Target, a response regulatory domain-containing protein from Archaea: MEHGCEERVYNFLLQDERVMPGRSQTLVAGTSDLFLQSRITELAVSLGVAAYFAADSAGLKRQVTPDTVLVVLDLSDPDYDPFEAARDMKGAWPSLQILGFFPHVKAELRTQGERAGVDVIVPNSKFLETLKKVLEQEVRPPE

Starting design, a 68-residue minibinder: SLTVEELRKANMKEARRLAKKHGMEPDTAEFFLGLLRKAKTKAELVGIMPLFHKVMDQIKRENAAAAQ

Modelled complex:
Amino acid sequence: MEHGCEERVYNFLLQDERVMPGRSQTLVAGTSDLFLQSRITELAVSLGVAAYFAADSAGLKRQVTPDTVLVVLDLSDPDYDPFEAARDMKGAWPSLQILGFFPHVKAELRTQGERAGVDVIVPNSKFLETLKKVLEQEVRPPE
Amino acid sequence: SLTVEELRKANMKEARRLAKKHGMEPDTAEFFLGLLRKAKTKAELVGIMPLFHKVMDQIKRENAAAAQ
């Protein structure tokens, strides 16, 4: 099988306008950590939420829609400025809930997140537990 | 347009094919197949496949490095 066939088939399915995400609530997360992406996706699917990931502020903003119930930010991420991203998104969507997480030894990141309008901020060790609680609060219950 | 079930079947077929072709660990492959089975909407299915491909890309890089 040709190497290029794999990529074209995947891209074709993803680019099909008939597979639009607008019929599900969404979560958008700014983390490149594949373990976290896997855990976030697993939790989101269990709650009927589609999870999307971005590596920078532009990608985060591009993926937020009226169906987005939560944005998740790694406040220590070196690849983008999470505080500027939070301010921008709150400016565009004042009611959007933003959850941030940080390494507990970097306590200044909590304060910076608060100033940027991040709604819930927790240490890394509390992240997955808190994500579940917050997402359950923001998602419409299944019928 | 594709139904949810048509998209699920296509994504699961592609995931199985790529997992076999590139030697994805069975437990990792089953994690993704499990997510694809559990997803209820097209949006959820679309959200899973980019993650699958990121993990697959890491496997391809590791395989290429081991062949040095």

The site spanned several target helices and the strand carrying A50 to F53. In the starting model, binder helix 2 laid F31 and L35 against the target's S38, E42 and V45. Helix 3 added I48 on target V45, L51 on Q37, S38 and T41, and K54 on L34 and Q37, while the backbone of binder A43 hydrogen-bonded to target Y52. From helix 1, R17 and K21 formed salt bridges with target E6.

All structures and binding outcomes here were computed predictions, and none was measured. Each mutant was made from, and compared with, the best design up to that point, called the baseline.

## Mutant 1: G47W

G47W was predicted to destabilize the complex severely. Binder G47, in helix 3, had only grazed the target's A51 and Y52, and with tryptophan there the binder could not be placed reliably. Glycine lets a helix approach another surface closely, so the large indole ring probably had no room against the target strand. The starting design remained the baseline.

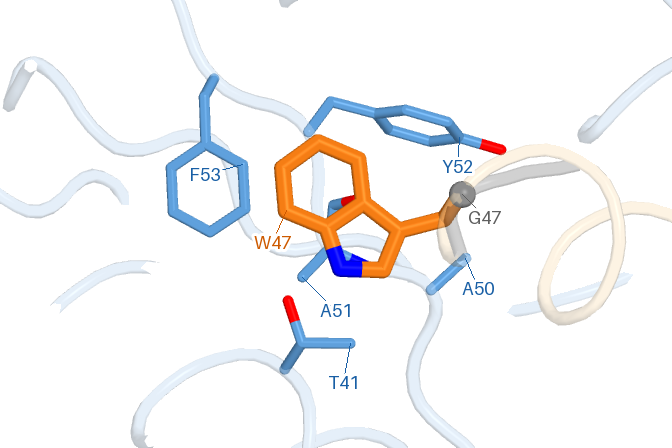
G47W on the baseline pose near target T41, A50, A51, Y52 and F53, with the old side chain gray, the new one orange and target residues blue. In every panel, a dashed line is a polar contact in that particular model; a bond that most other predictions lack is treated as absent in the text.

## Mutant 2: R17N

R17N gave a better predicted binder and became the baseline. The arginine in binder helix 1 had formed a salt bridge with target E6, whereas the shorter, neutral asparagine made no lasting contact. Losing an interaction does not explain a gain, but that bridge was evidently dispensable. Exposed ion pairs often contribute little, because water already solvates both partners well.

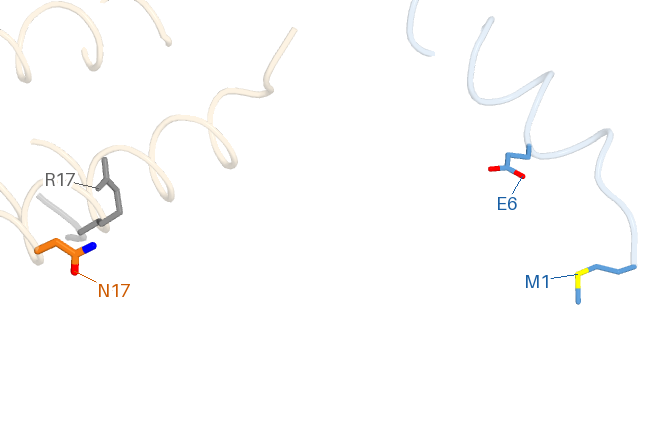
R17N beside target M1 and E6.

## Mutant 3: N11Y

With N11Y, the mutant was a far poorer predicted binder and was dropped. N11, in binder helix 1, had no consistent contact with the target, yet the tyrosine version yielded no trustworthy model of the complex. The interface offered no explanation. One possibility was that the bulky ring disturbed the packing of the binder's own helices.

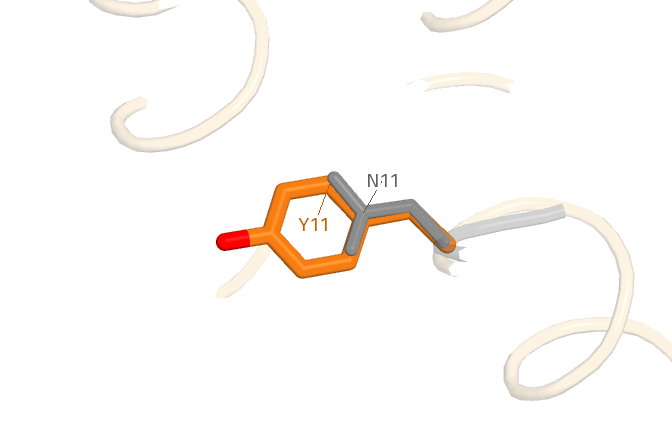
N11Y on the baseline pose, with no target residue near enough to draw.

## Mutant 4: H53K

H53K was predicted to destabilize the complex and was not kept. Binder H53, in helix 3, had rested against target Y10 in the starting model but had no stable contact in this baseline. The lysine only brushed Y10. So marginal a contact left the loss unexplained, although it suggested that a flexible, charged chain gained little from this position.

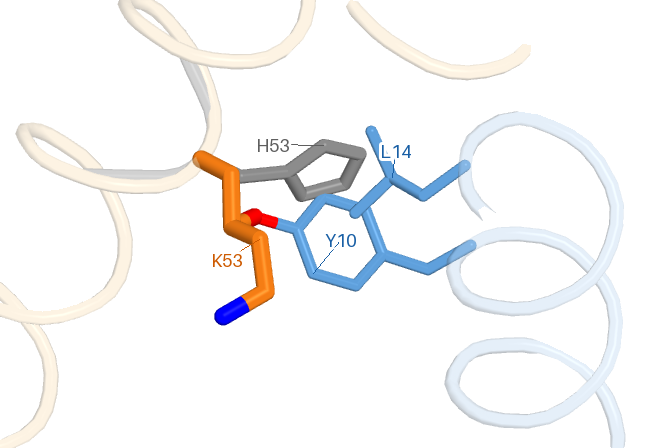
H53K near target Y10 and L14, with the old binder laid onto the new pose.

## Mutant 5: F31W

Predicted binding fell sharply with F31W, and the baseline stood. The phenylalanine in binder helix 2 had packed against target S38 and E42, while tryptophan left the binding arrangement uncertain. Both residues are aromatic, but tryptophan is wider and carries a polar NH. The flat contact against this target helix seemed to suit the smaller ring.

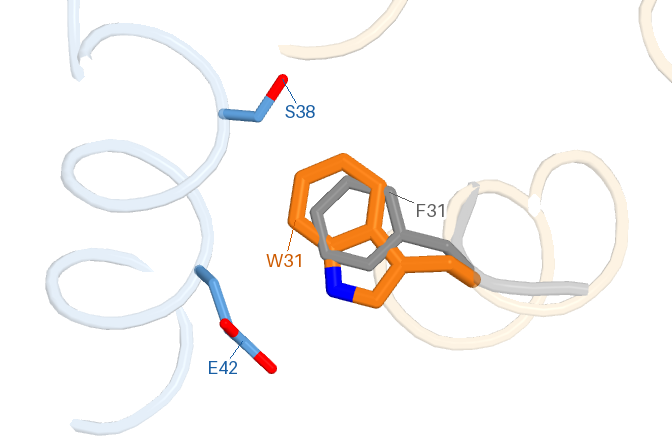
F31W on the baseline pose, facing target S38 and E42.

## Mutant 6: A39K+K54F

A39K+K54F produced a much poorer predicted binder, with no dependable placement on the target, and was discarded. Binder A39, in the loop after helix 2, had lightly touched target V45. Binder K54 had used both parts of a lysine, its hydrocarbon stem lying on target L34 and its tip hydrogen-bonding to Q37. A phenylalanine side chain cannot make that bond, and lysine at 39 may have crowded V45. Either change, or both, could have been responsible.

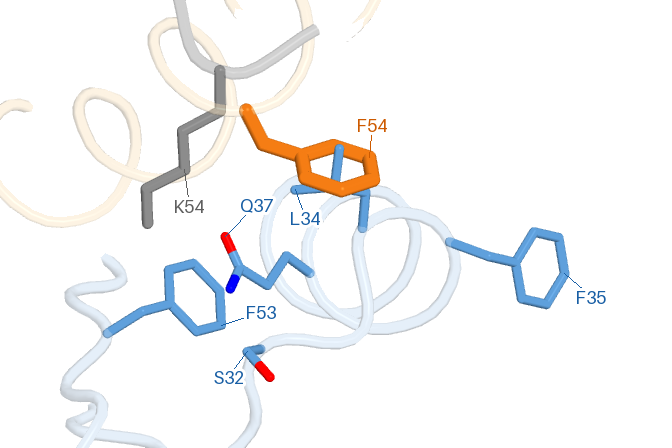
K54F on the baseline pose among target S32, L34, F35, Q37 and F53.

## Mutant 7: S1F+A43E

The pair S1F+A43E was predicted to destabilize the complex greatly and was set aside. Binder S1, at the chain's tip, had no persistent target contact in the baseline, whereas A43 hydrogen-bonded through its backbone to target Y52. The mutant settled into no convincing pose. A backbone bond requires close approach, so glutamate at 43 may have brought bulk and charge into a tight spot, though its effect was not separated from that of S1F.

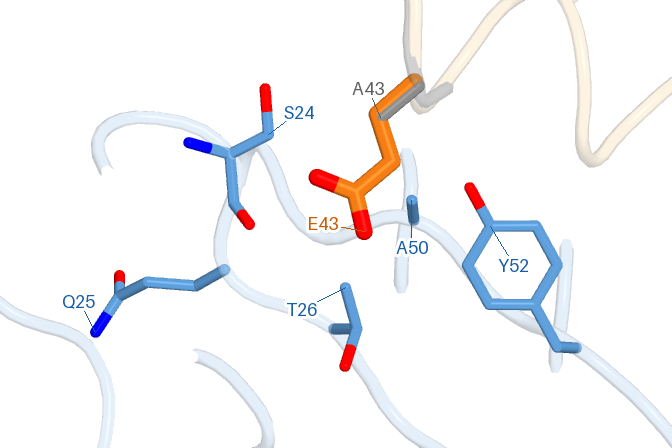
A43E on the baseline pose near target S24, Q25, T26, A50 and Y52.

## Mutant 8: N11D+M56I

N11D+M56I also made a far poorer predicted binder and went no further. Neither binder N11 nor M56, in helix 3, had held a target contact, and the mutant could not be positioned with confidence. Any explanation therefore lay beyond the visible interface, perhaps in the binder's fold. Both mutants that replaced N11 had fared badly, but here the branched isoleucine, less comfortable in a helix than methionine, could also have contributed.

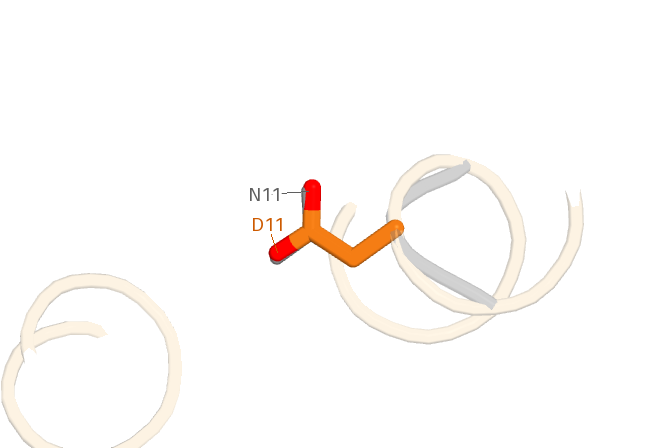
N11D on the baseline pose, with no target residue within drawing range.

## Mutant 9: R16K

R16K left the predicted stability of the complex essentially unchanged, so R16 stayed. Neither side chain engaged the target from this position in binder helix 1. Exchanging one long, positive residue for another away from the interface gave the target little to distinguish.

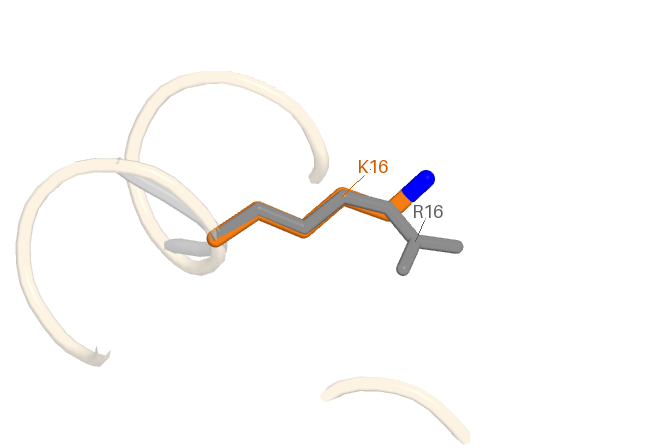
R16K with the old binder laid onto the new pose and no target residue close enough to show.

## Mutant 10: L33G+E44M

L33G+E44M was predicted to stabilize the complex, and both changes entered the baseline. Binder position 33, in helix 2, made no regular target contact as either leucine or glycine. In helix 3, E44 had lain against target G48, V49 and A50. Methionine kept G48 and A50 and reached V45 in place of V49. A flexible, nonpolar chain plausibly suited this largely hydrophobic patch better than a carboxylate, which is costly to shield from water. E44M was thus the likelier source of the gain, but it was never tested alone.

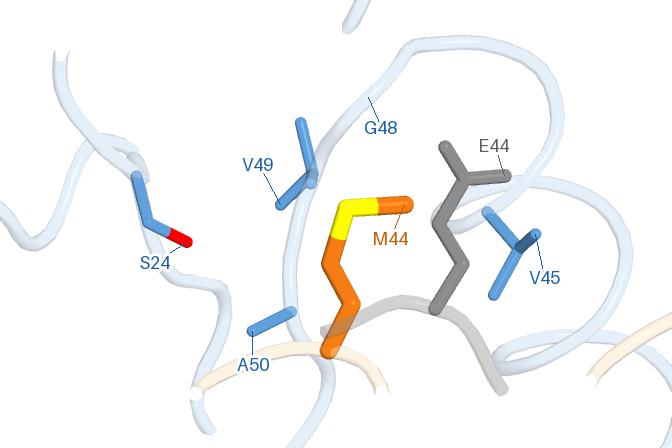
E44M beside target S24, V45, G48, V49 and A50.

## Mutant 11: P50K

A better predicted binder came from P50K, which became the new baseline. Binder P50, in helix 3, had made no sustained target contact. The lysine packed against target Y10 and L14, and the binder shifted its pose. Lysine's long hydrocarbon stem can cover aromatic and aliphatic surfaces, and replacing proline also restores a backbone NH for helical hydrogen bonding. The added packing, a more regular helix or the shift itself could each have helped.

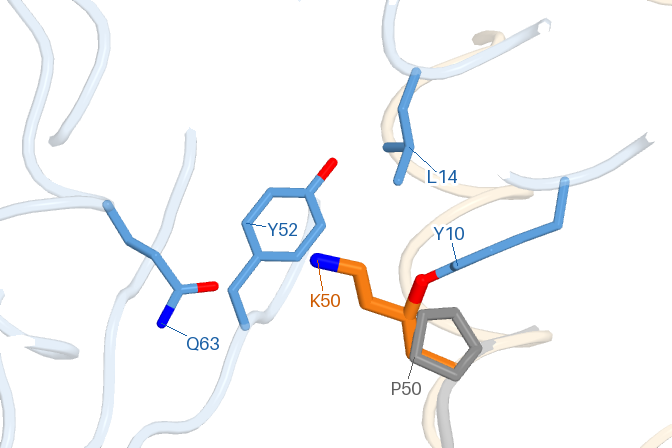
P50K near target Y10, L14, Y52 and Q63, with the old binder laid onto the new pose.

## Mutant 12: D57R

D57R made no appreciable difference to predicted binding and was not adopted. Neither aspartate nor arginine held on to the target from this position farther along binder helix 3. Since even a charge reversal had so little effect, the side chain probably sat mostly in solvent.

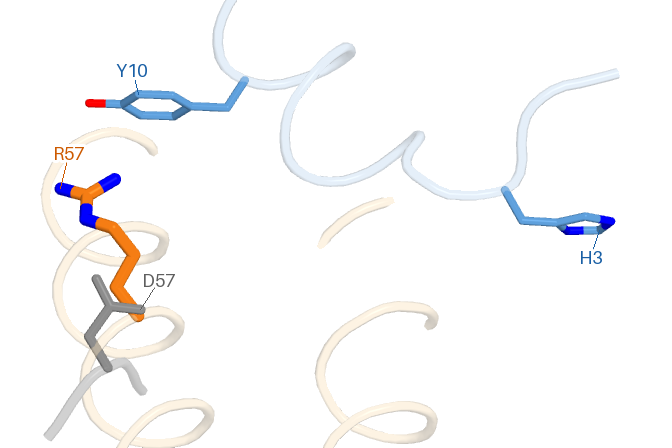
D57R with target H3 and Y10.

## Mutant 13: L7Y+K21E

L7Y+K21E was about as good a predicted binder as the baseline, which was retained. In helix 1, binder L7 had no firm target contact by this stage, and tyrosine gained one with target L13. Binder K21 no longer had its original salt bridge to target E6, and glutamate found no partner either. The new packing brought no net benefit, perhaps because it was peripheral or because the two changes offset each other.

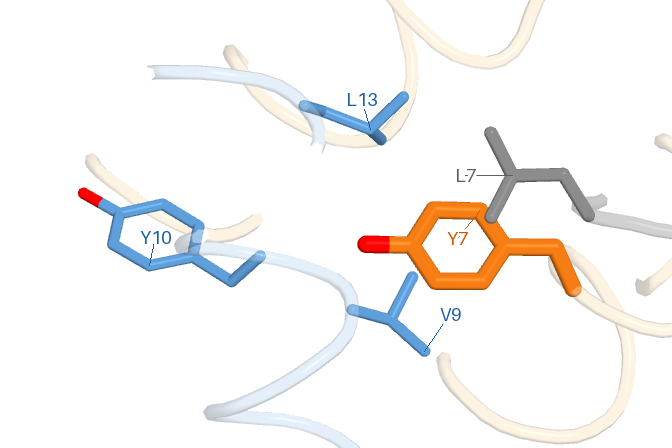
L7Y beside target V9, Y10 and L13.

## Mutant 14: D57E

Predicted stability held level with D57E, and the aspartate was kept. Glutamate lengthened the binder side chain by one carbon but still formed no lasting target contact. Together with D57R, this suggested that position 57 was tolerant of both length and charge.

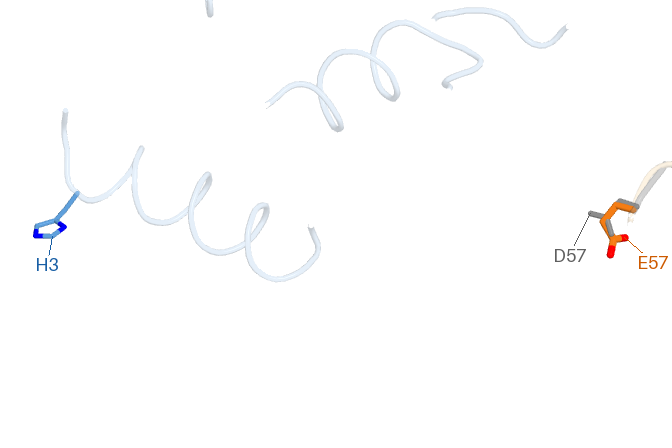
D57E near target H3.

## Mutant 15: K50L

K50L was predicted to be roughly neutral for the complex, so lysine remained. Binder K50 had packed on target Y10 and L14, while leucine kept Y10 and exchanged L14 for Y52. Because an uncharged residue did about as well, the earlier gain over proline probably did not depend on positive charge. Both replacements offered hydrocarbon surface to Y10 and a normal helical backbone.

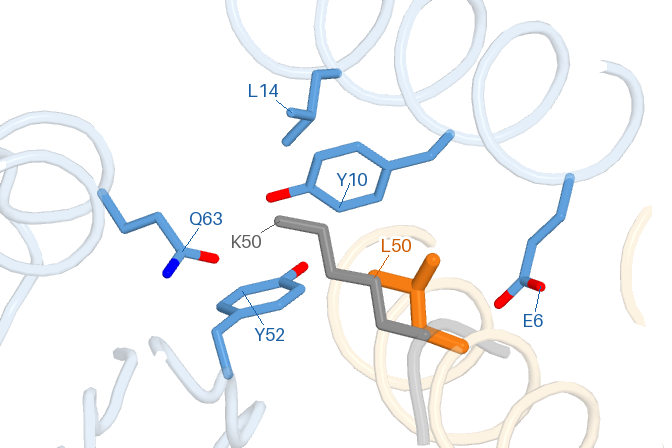
K50L among target E6, Y10, L14, Y52 and Q63.

## Mutant 16: A43M+V46F

The mutant carrying A43M+V46F was a poorer predicted binder, and neither change was kept. Binder M43 preserved the backbone hydrogen bond to target Y52 and added packing on G22 and R23. At binder position 46, valine had contacted target L14, but phenylalanine lay against Y10 instead. The pose shifted, and binder T41 picked up target R23. The two larger side chains may have pushed helix 3 out of a better fit despite the added contacts, though their individual effects were unknown.

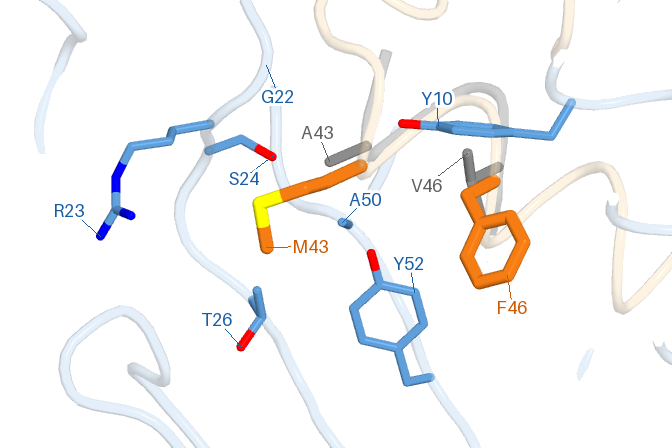
A43M+V46F with target Y10, G22, R23, S24, T26, A50 and Y52.

## The resulting design

The best design was mutant 11, carrying R17N+L33G+E44M+P50K. It was a far better predicted binder than the start, and its interface was modelled with confidence.

Final sequence: SLTVEELRKANMKEARNLAKKHGMEPDTAEFFGGLLRKAKTKAMLVGIMKLFHKVMDQIKRENAAAAQ

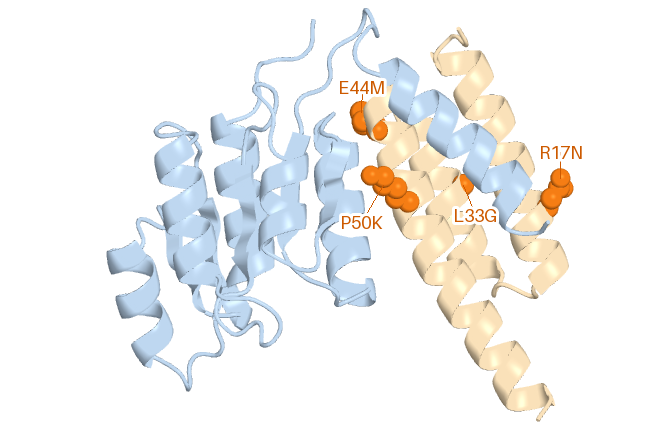
The final complex, with the target pale blue, the binder pale orange and side chains that differ from the start as orange spheres.

## What the target wanted

The predictions favored an interface carried by binder helices 2 and 3. F31 and L35 supplied nonpolar surface to target S38, E42 and V45, joined by I48 on V45 and L51 on Q37, S38 and T41. K54 combined packing on target L34 with a hydrogen bond to Q37. Near the start of helix 3, binder T41 hydrogen-bonded to target S24, K42 lay on M20 and V46 on L14. Many of these residues were never varied, so their roles rested on the models alone.

Close to the target strand, the predictions favored small binder residues: glycine at 47 and, less certainly, alanine at 43, whose backbone bonded to Y52. They favored lysine or leucine over proline at 50, against target Y10, and probably a nonpolar chain such as methionine at 44, against target V45, G48 and A50. Salt bridges to target E6 appeared unnecessary, and the final model even left binder E14 near that like charge. Binder positions 16 and 57 tolerated the charged residues tried.

The predictions argued against tryptophan at binder positions 31 and 47, tyrosine at 11 and lysine at 53. From paired changes, they also suggested caution about enlarging A39, A43 or V46, or giving up the hydrogen bond from K54.